Mutations at the interface between a nanobody and an acyl-CoA thioesterase

The nanobody covered a lysine-rich surface of strands, loops and a helix on its target, a YbgC/FadM family acyl-CoA thioesterase from Pseudomonadota. All structures and outcomes described here were computed, and none was tested experimentally.

Target sequence: MNTEIKVYYEDTDASERVYYANYLKFLERGRTDYLYNLGFTHKNILAKYKFYFVVKNCKIDYIKPAYFEDTLKITTKIINISKVKILFHQQIKKKEELLVDSEILITPVFFNGKIAKIPNEMLEKFST

Starting nanobody: QVQLVESGGGLVQAGGSLRLSCAASGFTSSDLEFHWYRQAPGKEREWVAAIDAEDGSTHYADSVKGRFTISRDNAKNTVYLQMNSLKPEDTAVYYCNVLEIDDDGDFEDYWGQGTQVTVSA

Backbone model:
């Protein structure tokens, strides 16, 4: 799954480089687009199944910076899936140049903090 | 100690069949989820199939649907992968994965050492 992001002033620091923490926001948009492509929204998941996803773990390598007005491509794919966790491999590129390489682990939770289980009908869609 | 022992790999001609086994032991929970993954040389690890130990539901990657069947023996915590109509593209090291889930929903992954499957043209 690919997501296109344009870097605006709000994403940068005084050097016109993307502030390192904002790459996490770009990666989140990639994961959200992944869900949309499968026919899910965060709202309909919460309404139907009563859980939401939280990030349990991030591993991020910052290889090269992105700059103001760059156009970035976020790639998002699943490399492990289960009823209690999804591991994404996500990359950020400028043209063909790799800028960020990451693995993002998400977990479904109820509002009380307990881990929920992803229903089989969702797992089937994620597995395709 | 938790142990996962894969077996059943080998060399087979295209169109042939193999059955992989994963014997799992040492778990303290009965809420287990079994997976098969594979990794071809120079490629990233790819999910293949899953079976839930509690309700028996199964899921497959598109690349193996209709050719592979995951099943299990609940009494022995042994999981099988029946691989039919094998293609050279199925050549990989196949890994058993077990996800152990406790009463609070916390979980831990366990991985086997892998078994080689080679499908000749």
């Amino acid at each position: 799954m690919n997501t296109e992001i344009k870097v605006y002033y709000e994403d940068t620091d005084a050097s016109e480089r993307v502030y390192y923490a904002n790459y996490l926001k770009f990666l989140e948009r990639g994961r959200t687009d992944y869900l949309y492509n499968l026919g899910f929204t965060h709202k309909n998941i919460l309404a139907k199944y009563k859980f939401y996803f939280v990030v349990k773990n991030c591993k991020i390598d910052y290889i090269k910076p992105a700059y103001f007005e760059d156009t970035l491509k976020i790639t998002t794919k699943i490399i492990n899936i289960s009823k209690v966790k999804i591991l994404f491999h996500q990359q950020i590129k400028k043209k063909e140049e790799l800028l960020v390489d990451s693995e993002i682990l998400i977990t479904p939770v109820f509002f009380n903090g307990k881990i929920a289980k992803i229903p089989n009908e969702m797992l089937e869609k994620f597995s395709t | 100690q938790v142990q996962l022992v894969e077996s059943g790999g080998g060399l087979v001609q295209a169109g042939g069949s193999l059955r992989l086994s994963c014997a799992a032991s040492g778990f303290t929970s009965s809420d287990l989820e079994f997976h098969w993954y594979r990794q071809a040389p120079g490629k990233e690890r790819e999910w293949v199939a899953a079976i839930d130990a509690e309700d028996g539901s199964t899921h497959y990657a598109d690349s193996v649907k209709g050719r592979f069947t995951i099943s299990r023996d609940n009494a022995k915590n042994t999981v099988y992968l029946q691989m039919n109509s094998l293609k050279p593209e199925d050549t990989a090291v196949y890994y058993c994965n077990v996800l152990e889930i406790d009463d609070d929903g916390d979980f831990e992954d366990y991985w086997g050492q892998g078994t080689q499957v080679t499908v000749s043209a």

Residues were numbered sequentially along each chain, without an antibody numbering scheme. All mutations were in the nanobody, and each trial was compared with the current lead, initially the starting design.

Introducing p.Asp31Asn/p.His59Gln/p.Asp106Ala/p.Phe107Glu in trial 1 gave looser predicted binding. In the lead, Asp31 (CDR1) formed salt bridges with target Lys83 and Lys117, His59 (CDR2) hydrogen-bonded to target Asn120, and Phe107 (CDR3) rested against target Val84, Lys85, Thr107 and Ile115. Asp106 only grazed the target. The variant could not be placed reliably, but losing a charge pairing and putting a carboxylate on a largely nonpolar patch were both plausible costs.

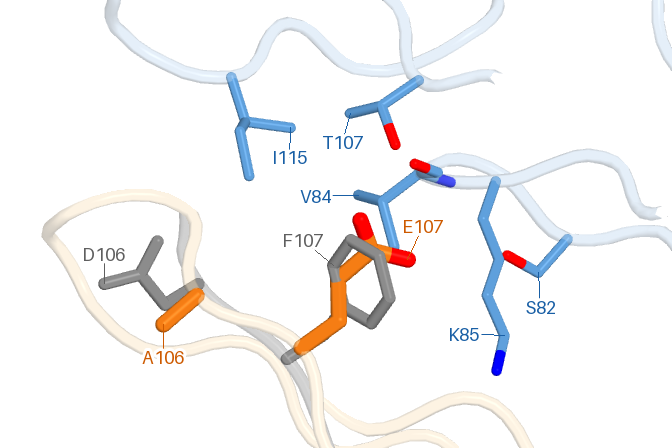
Mutations p.Phe107Glu/p.Asp106Ala near target Val84, Lys85, Thr107 and Ile115, with old side chains gray, new ones orange and target residues blue. Each close-up shows one of several predicted models, with close polar atoms joined by dashes; the discussion ignores those that don't recur across predictions.

With p.Glu33Thr/p.Ser57Asn/p.His59Leu/p.Asp104Ala in trial 2, the modelled interaction was undermined. Nanobody Glu33 had lain against target Ser82 and Lys83 and hydrogen-bonded to the Lys83 backbone, Asp104 had paired with target Lys114, and Ser57 had brushed target Asn120. Leucine could not reproduce the hydrogen bond of His59. No dependable pose emerged, and no single mutation could be blamed.

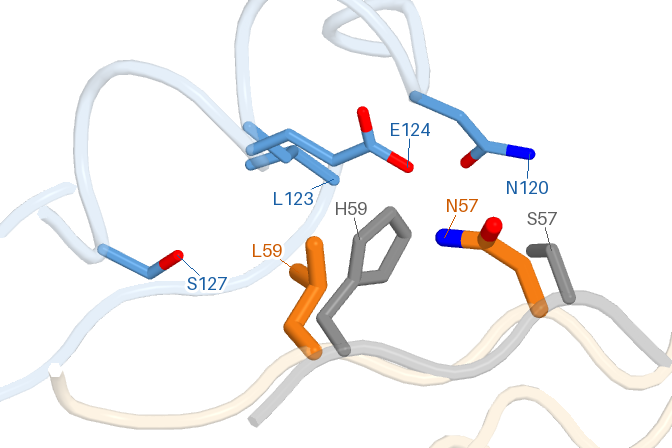
Mutations p.His59Leu/p.Ser57Asn near target Asn120, Leu123, Glu124 and Ser127.

For the p.Asp109Gln variant in trial 3, predicted affinity declined. This CDR3 aspartate had formed a salt bridge with target Lys85, which a neutral amide cannot do. That loss may have mattered in this background, although the variant's own contacts were unresolved.

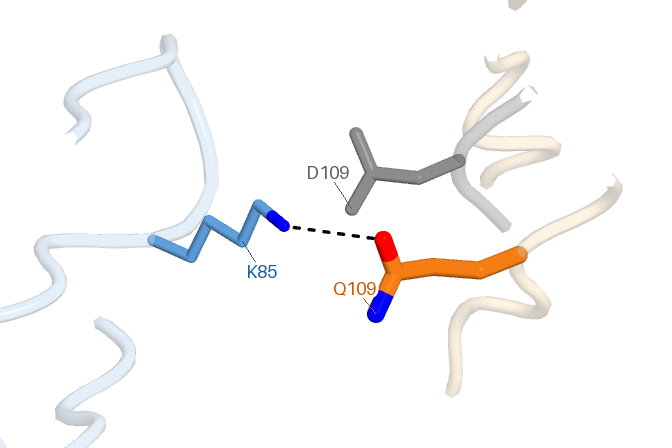
Mutation p.Asp109Gln beside target Lys85.

In trial 4, p.Asp52Arg appeared to impair modelled binding. Asp52, in CDR2, had sat against target Lys83 in a salt bridge. The variant's position was uncertain, but a positive charge beside that lysine probably replaced attraction with repulsion.

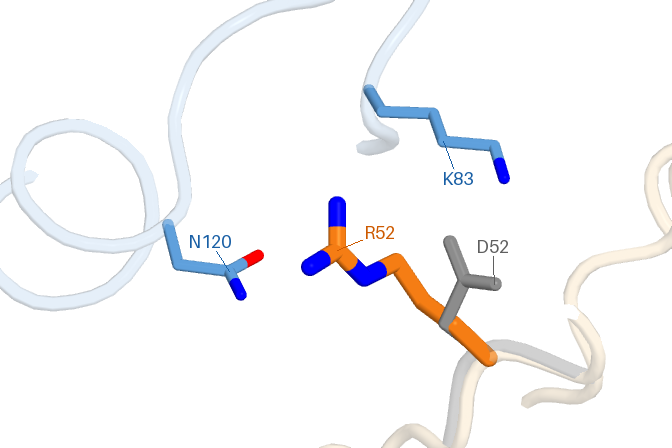
Mutation p.Asp52Arg near target Lys83 and Asn120.

The predicted affinity of p.Glu33Leu/p.His35Lys/p.Leu99Asn/p.Phe107Trp, in trial 5, came out behind the current lead. Nanobody Glu33 and His35 had contacted target Ser82, while Leu99 and Phe107 covered target Val84. Placing a polar amide against that valine, or adding a lysine to an interface already rich in them, may have been unfavorable. No reliable pose was available to tell.

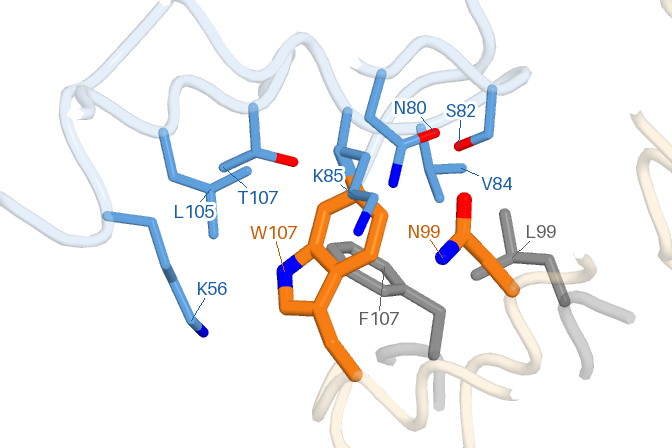
Mutations p.Phe107Trp/p.Leu99Asn near target Ser82, Val84, Lys85 and Thr107.

The result for p.Glu33Gln/p.Asp55Glu/p.Gly105Asn/p.Asp106Ser in trial 6 was that predicted binding deteriorated. Of these nanobody residues, only Glu33 had been firmly engaged: Asp55 had no lasting contact, and Gly105 and Asp106 skimmed target Ile115. The variant, which could not be positioned with confidence, carried less negative charge and so may have been less attracted to the target's lysines.

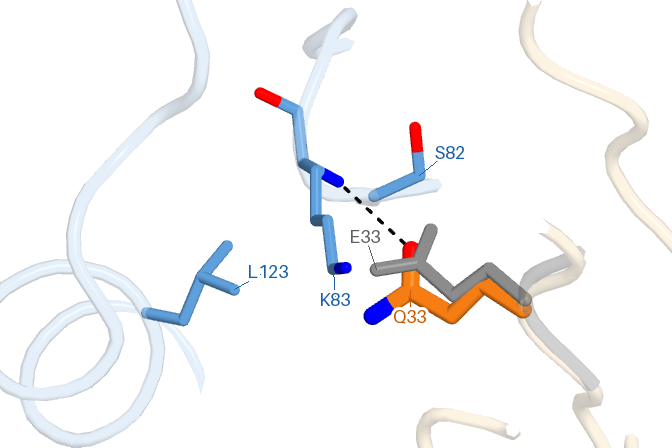
Mutation p.Glu33Gln near target Ser82, Lys83 and Leu123.

Introducing p.Glu54Tyr in trial 7 left predicted binding about steady. The CDR2 glutamate had paired with target Lys117, whereas tyrosine made no persistent contact. That salt bridge therefore seemed dispensable, perhaps because nanobody Asp31 also paired with Lys117. The mutation was not kept.

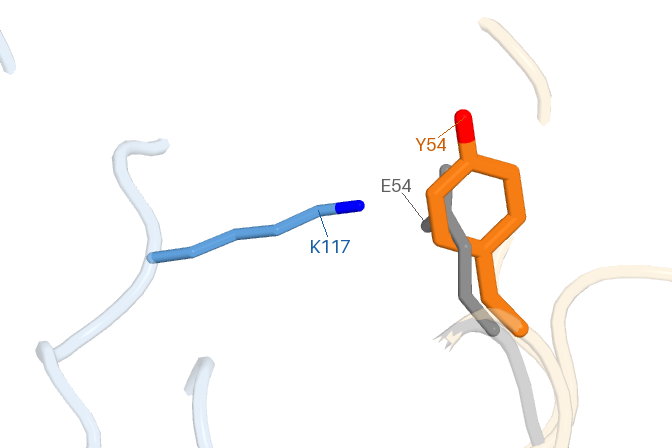
Mutation p.Glu54Tyr beside target Lys117.

Owing to p.Glu33Leu/p.Phe34Tyr/p.Glu54Asp/p.Phe107Glu in trial 8, the computed interaction was weakened. Nanobody Phe34 had no regular contact, and position 54 had just tolerated a larger change. Suspicion thus fell on the loss of the Glu33 hydrogen bond and of the Phe107 ring, although no trustworthy pose confirmed either.

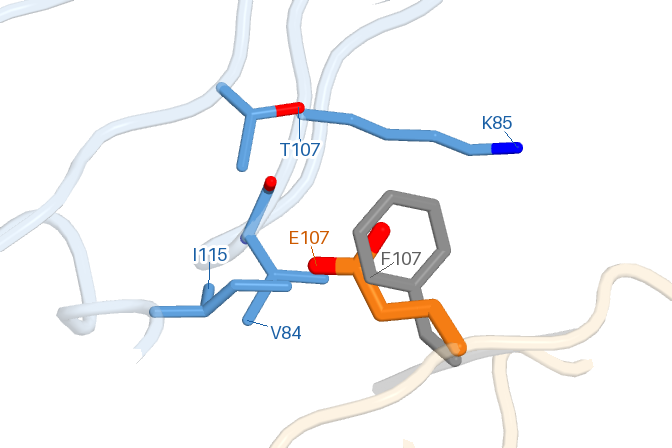
Mutation p.Phe107Glu near target Val84, Lys85, Thr107 and Ile115.

For p.Phe107Tyr in trial 9, predicted affinity improved. Tyrosine kept the ring against target Val84, Lys85 and Ile115 but no longer packed with target Thr107. Elsewhere, framework Trp47 replaced Tyr37 in packing against target Asn80, and nanobody His59 and Lys65 gained hydrogen bonds to target Ser127, the latter to its backbone. The new hydroxyl had no evident partner, so the benefit may have come from a small shift in how the nanobody sat. This variant became the current lead.

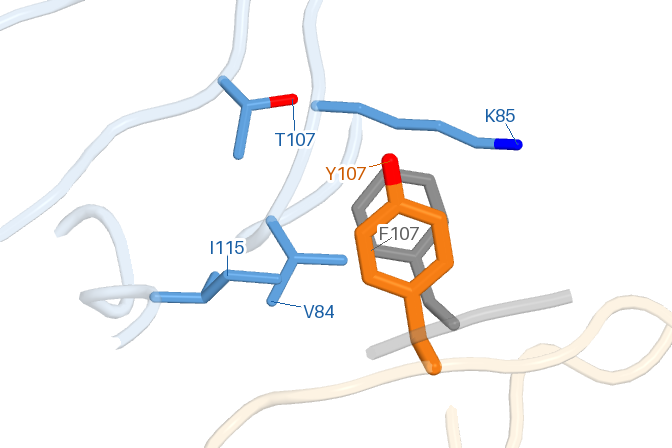
Mutation p.Phe107Tyr near target Val84, Lys85, Thr107 and Ile115.

In trial 10, p.His59Phe appeared to have little effect on predicted binding. Histidine had hydrogen-bonded to Asn120 and Ser127 and leaned on Leu123 and Glu124 of the target helix. Phenylalanine gave up those bonds and lay against Asn120 and Leu123, suggesting that nonpolar contact could roughly compensate. The lead was unchanged.

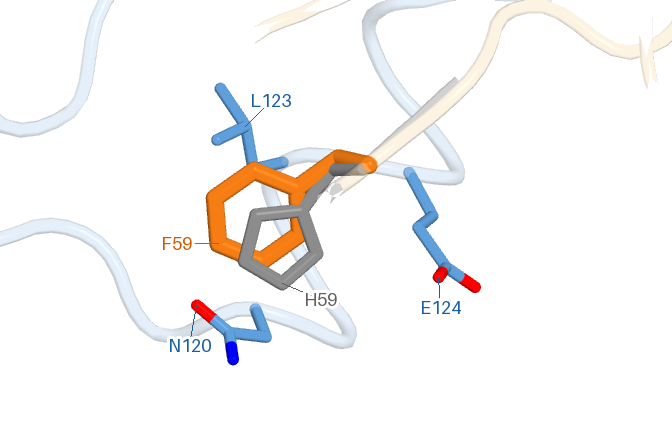
Mutation p.His59Phe near target Asn120, Leu123 and Glu124.

The computed affinity of p.His35Ala/p.Ser57Val/p.Ile101Tyr/p.Gly105Glu, in trial 11, fell far behind the current lead. Nanobody Ser57 had hydrogen-bonded to target Asn120, which a valine side chain cannot do, and Ile101 had fitted against target Lys83 and Val84, where tyrosine may have been too bulky. His35 and Gly105 had been marginal contacts. The variant had no well-defined pose, and the causes could not be separated.

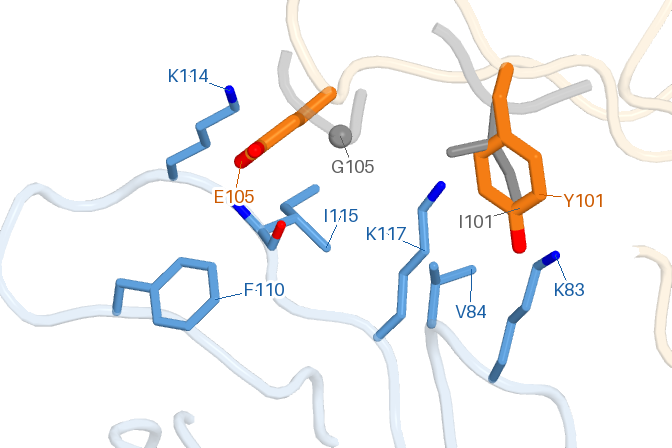
Mutations p.Ile101Tyr/p.Gly105Glu near target Lys83, Val84, Ile115 and Lys117.

The finding for p.Gly105Leu in trial 12 was that predicted binding deteriorated sharply. The CDR3 glycine had only brushed target Ile115, and the variant could not be placed, so contacts did not explain the drop. A branched, hydrophobic side chain may have disturbed the shape of this acidic loop.

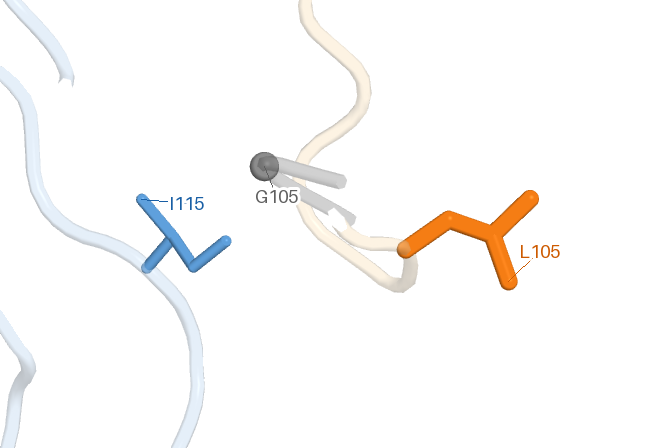
Mutation p.Gly105Leu beside target Ile115.

Introducing p.Ser57Glu/p.Gly105Leu/p.Asp106Arg/p.Tyr107His in trial 13 gave much looser modelled binding, again without a reliable pose. The set replaced the serine bonded to target Asn120, shrank the ring over target Val84 and Ile115, and reversed a CDR3 charge. Since p.Gly105Leu alone had caused a large drop, the other mutations could not be judged.

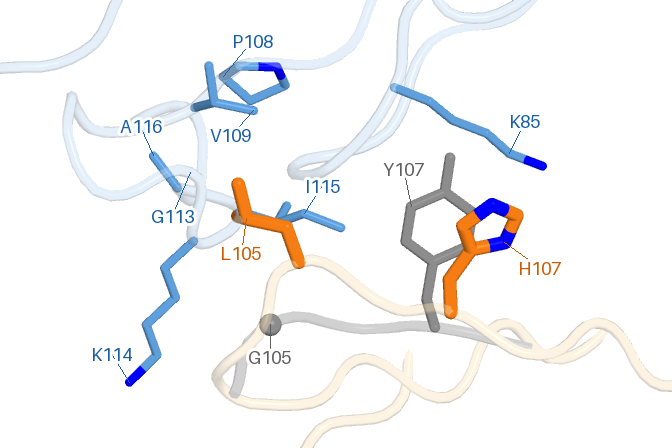
Mutations p.Tyr107His/p.Gly105Leu near target Lys85, Lys114 and Ile115.

With p.Asp109Gln in trial 14, the predicted interaction was greatly reinforced. The salt bridge to target Lys85 gave way to a glancing contact, while nanobody His59 reached target Ile81 and Asp104 gained a backbone-to-backbone hydrogen bond with target Ile115. The same mutation had been unfavorable in trial 3, where the background differed only in having Phe107. Its effect thus seemed to depend on the nearby tyrosine, possibly through the way CDR3 settled, though the local contacts did not explain the reversal. This variant became the current lead.

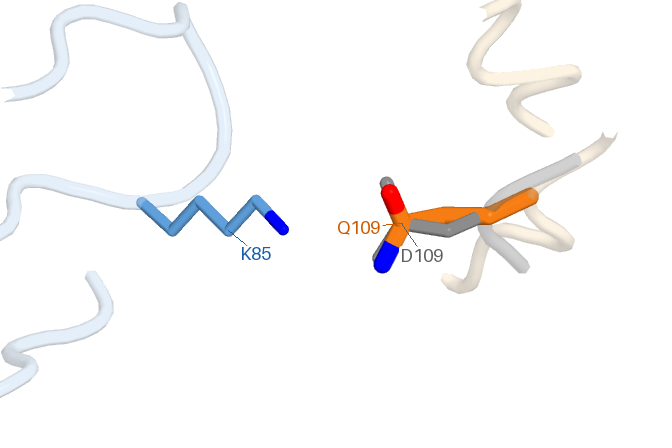
Mutation p.Asp109Gln beside target Lys85.

For p.Asp52Trp/p.His59Phe/p.Asp104Asn/p.Gly105Lys in trial 15, predicted affinity improved. Trp52 exchanged a salt bridge with target Lys83 for packing against Ser82, Lys83 and Leu123 and a hydrogen bond to Asn120. Nanobody Glu54 now paired with Lys83, and Asp55 also bonded to Asn120. Phe59 lost the histidine's hydrogen bonds but stayed against target Ile81, Leu123 and Glu124. Asn104 lost the salt bridge to target Lys114 and the backbone bond to Ile115, while Lys105 merely grazed Ile115, showing that glycine was not essential there. The broader contact of tryptophan was a plausible source of the gain, but it was not tested alone. All four mutations were kept.

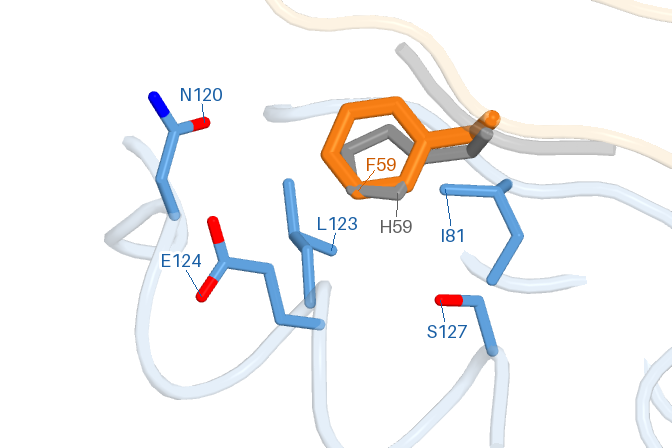
Mutation p.His59Phe near target Ile81, Asn120, Leu123, Glu124 and Ser127.

The best design overall was p.Asp52Trp/p.His59Phe/p.Asp104Asn/p.Gly105Lys/p.Phe107Tyr/p.Asp109Gln. It had a confidently modelled interface and was predicted to bind far better than the starting nanobody.

Final nanobody: QVQLVESGGGLVQAGGSLRLSCAASGFTSSDLEFHWYRQAPGKEREWVAAIWAEDGSTFYADSVKGRFTISRDNAKNTVYLQMNSLKPEDTAVYYCNVLEIDDNKDYEQYWGQGTQVTVSA

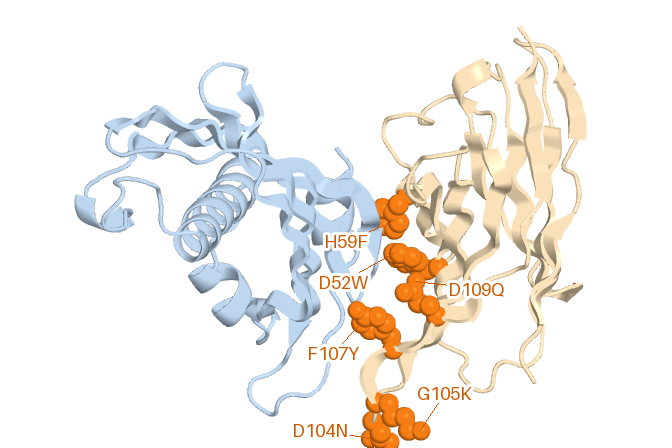
The final complex, with the target pale blue, the nanobody pale orange and side chains that differ from the start as orange spheres.

Overall, the predictions favored a binder that covered the target's Ser82 to Lys85 segment and the adjacent helix. Nonpolar Leu99 and Ile101 and aromatic Tyr107 covered target Val84, with the tyrosine extending to Ile115. Aromatic Trp52 and Phe59 met target Leu123, and framework Tyr37 and Trp47 met target Asn80. Acidic Asp31, Glu33 and Glu54 surrounded target Lys83, while Trp52, Asp55 and Ser57 supplied hydrogen bonds to target Asn120. Not every lysine needed an acidic partner: alongside Tyr107, neutral Gln109 was preferred and finally hydrogen-bonded to target Lys85. The predictions argued against arginine at binder position 52, leucine at 105, and glutamine at 109 alongside Phe107. Replacing Glu33 or putting an acid at 107 also looked unfavorable, although these changes were only tested in combinations.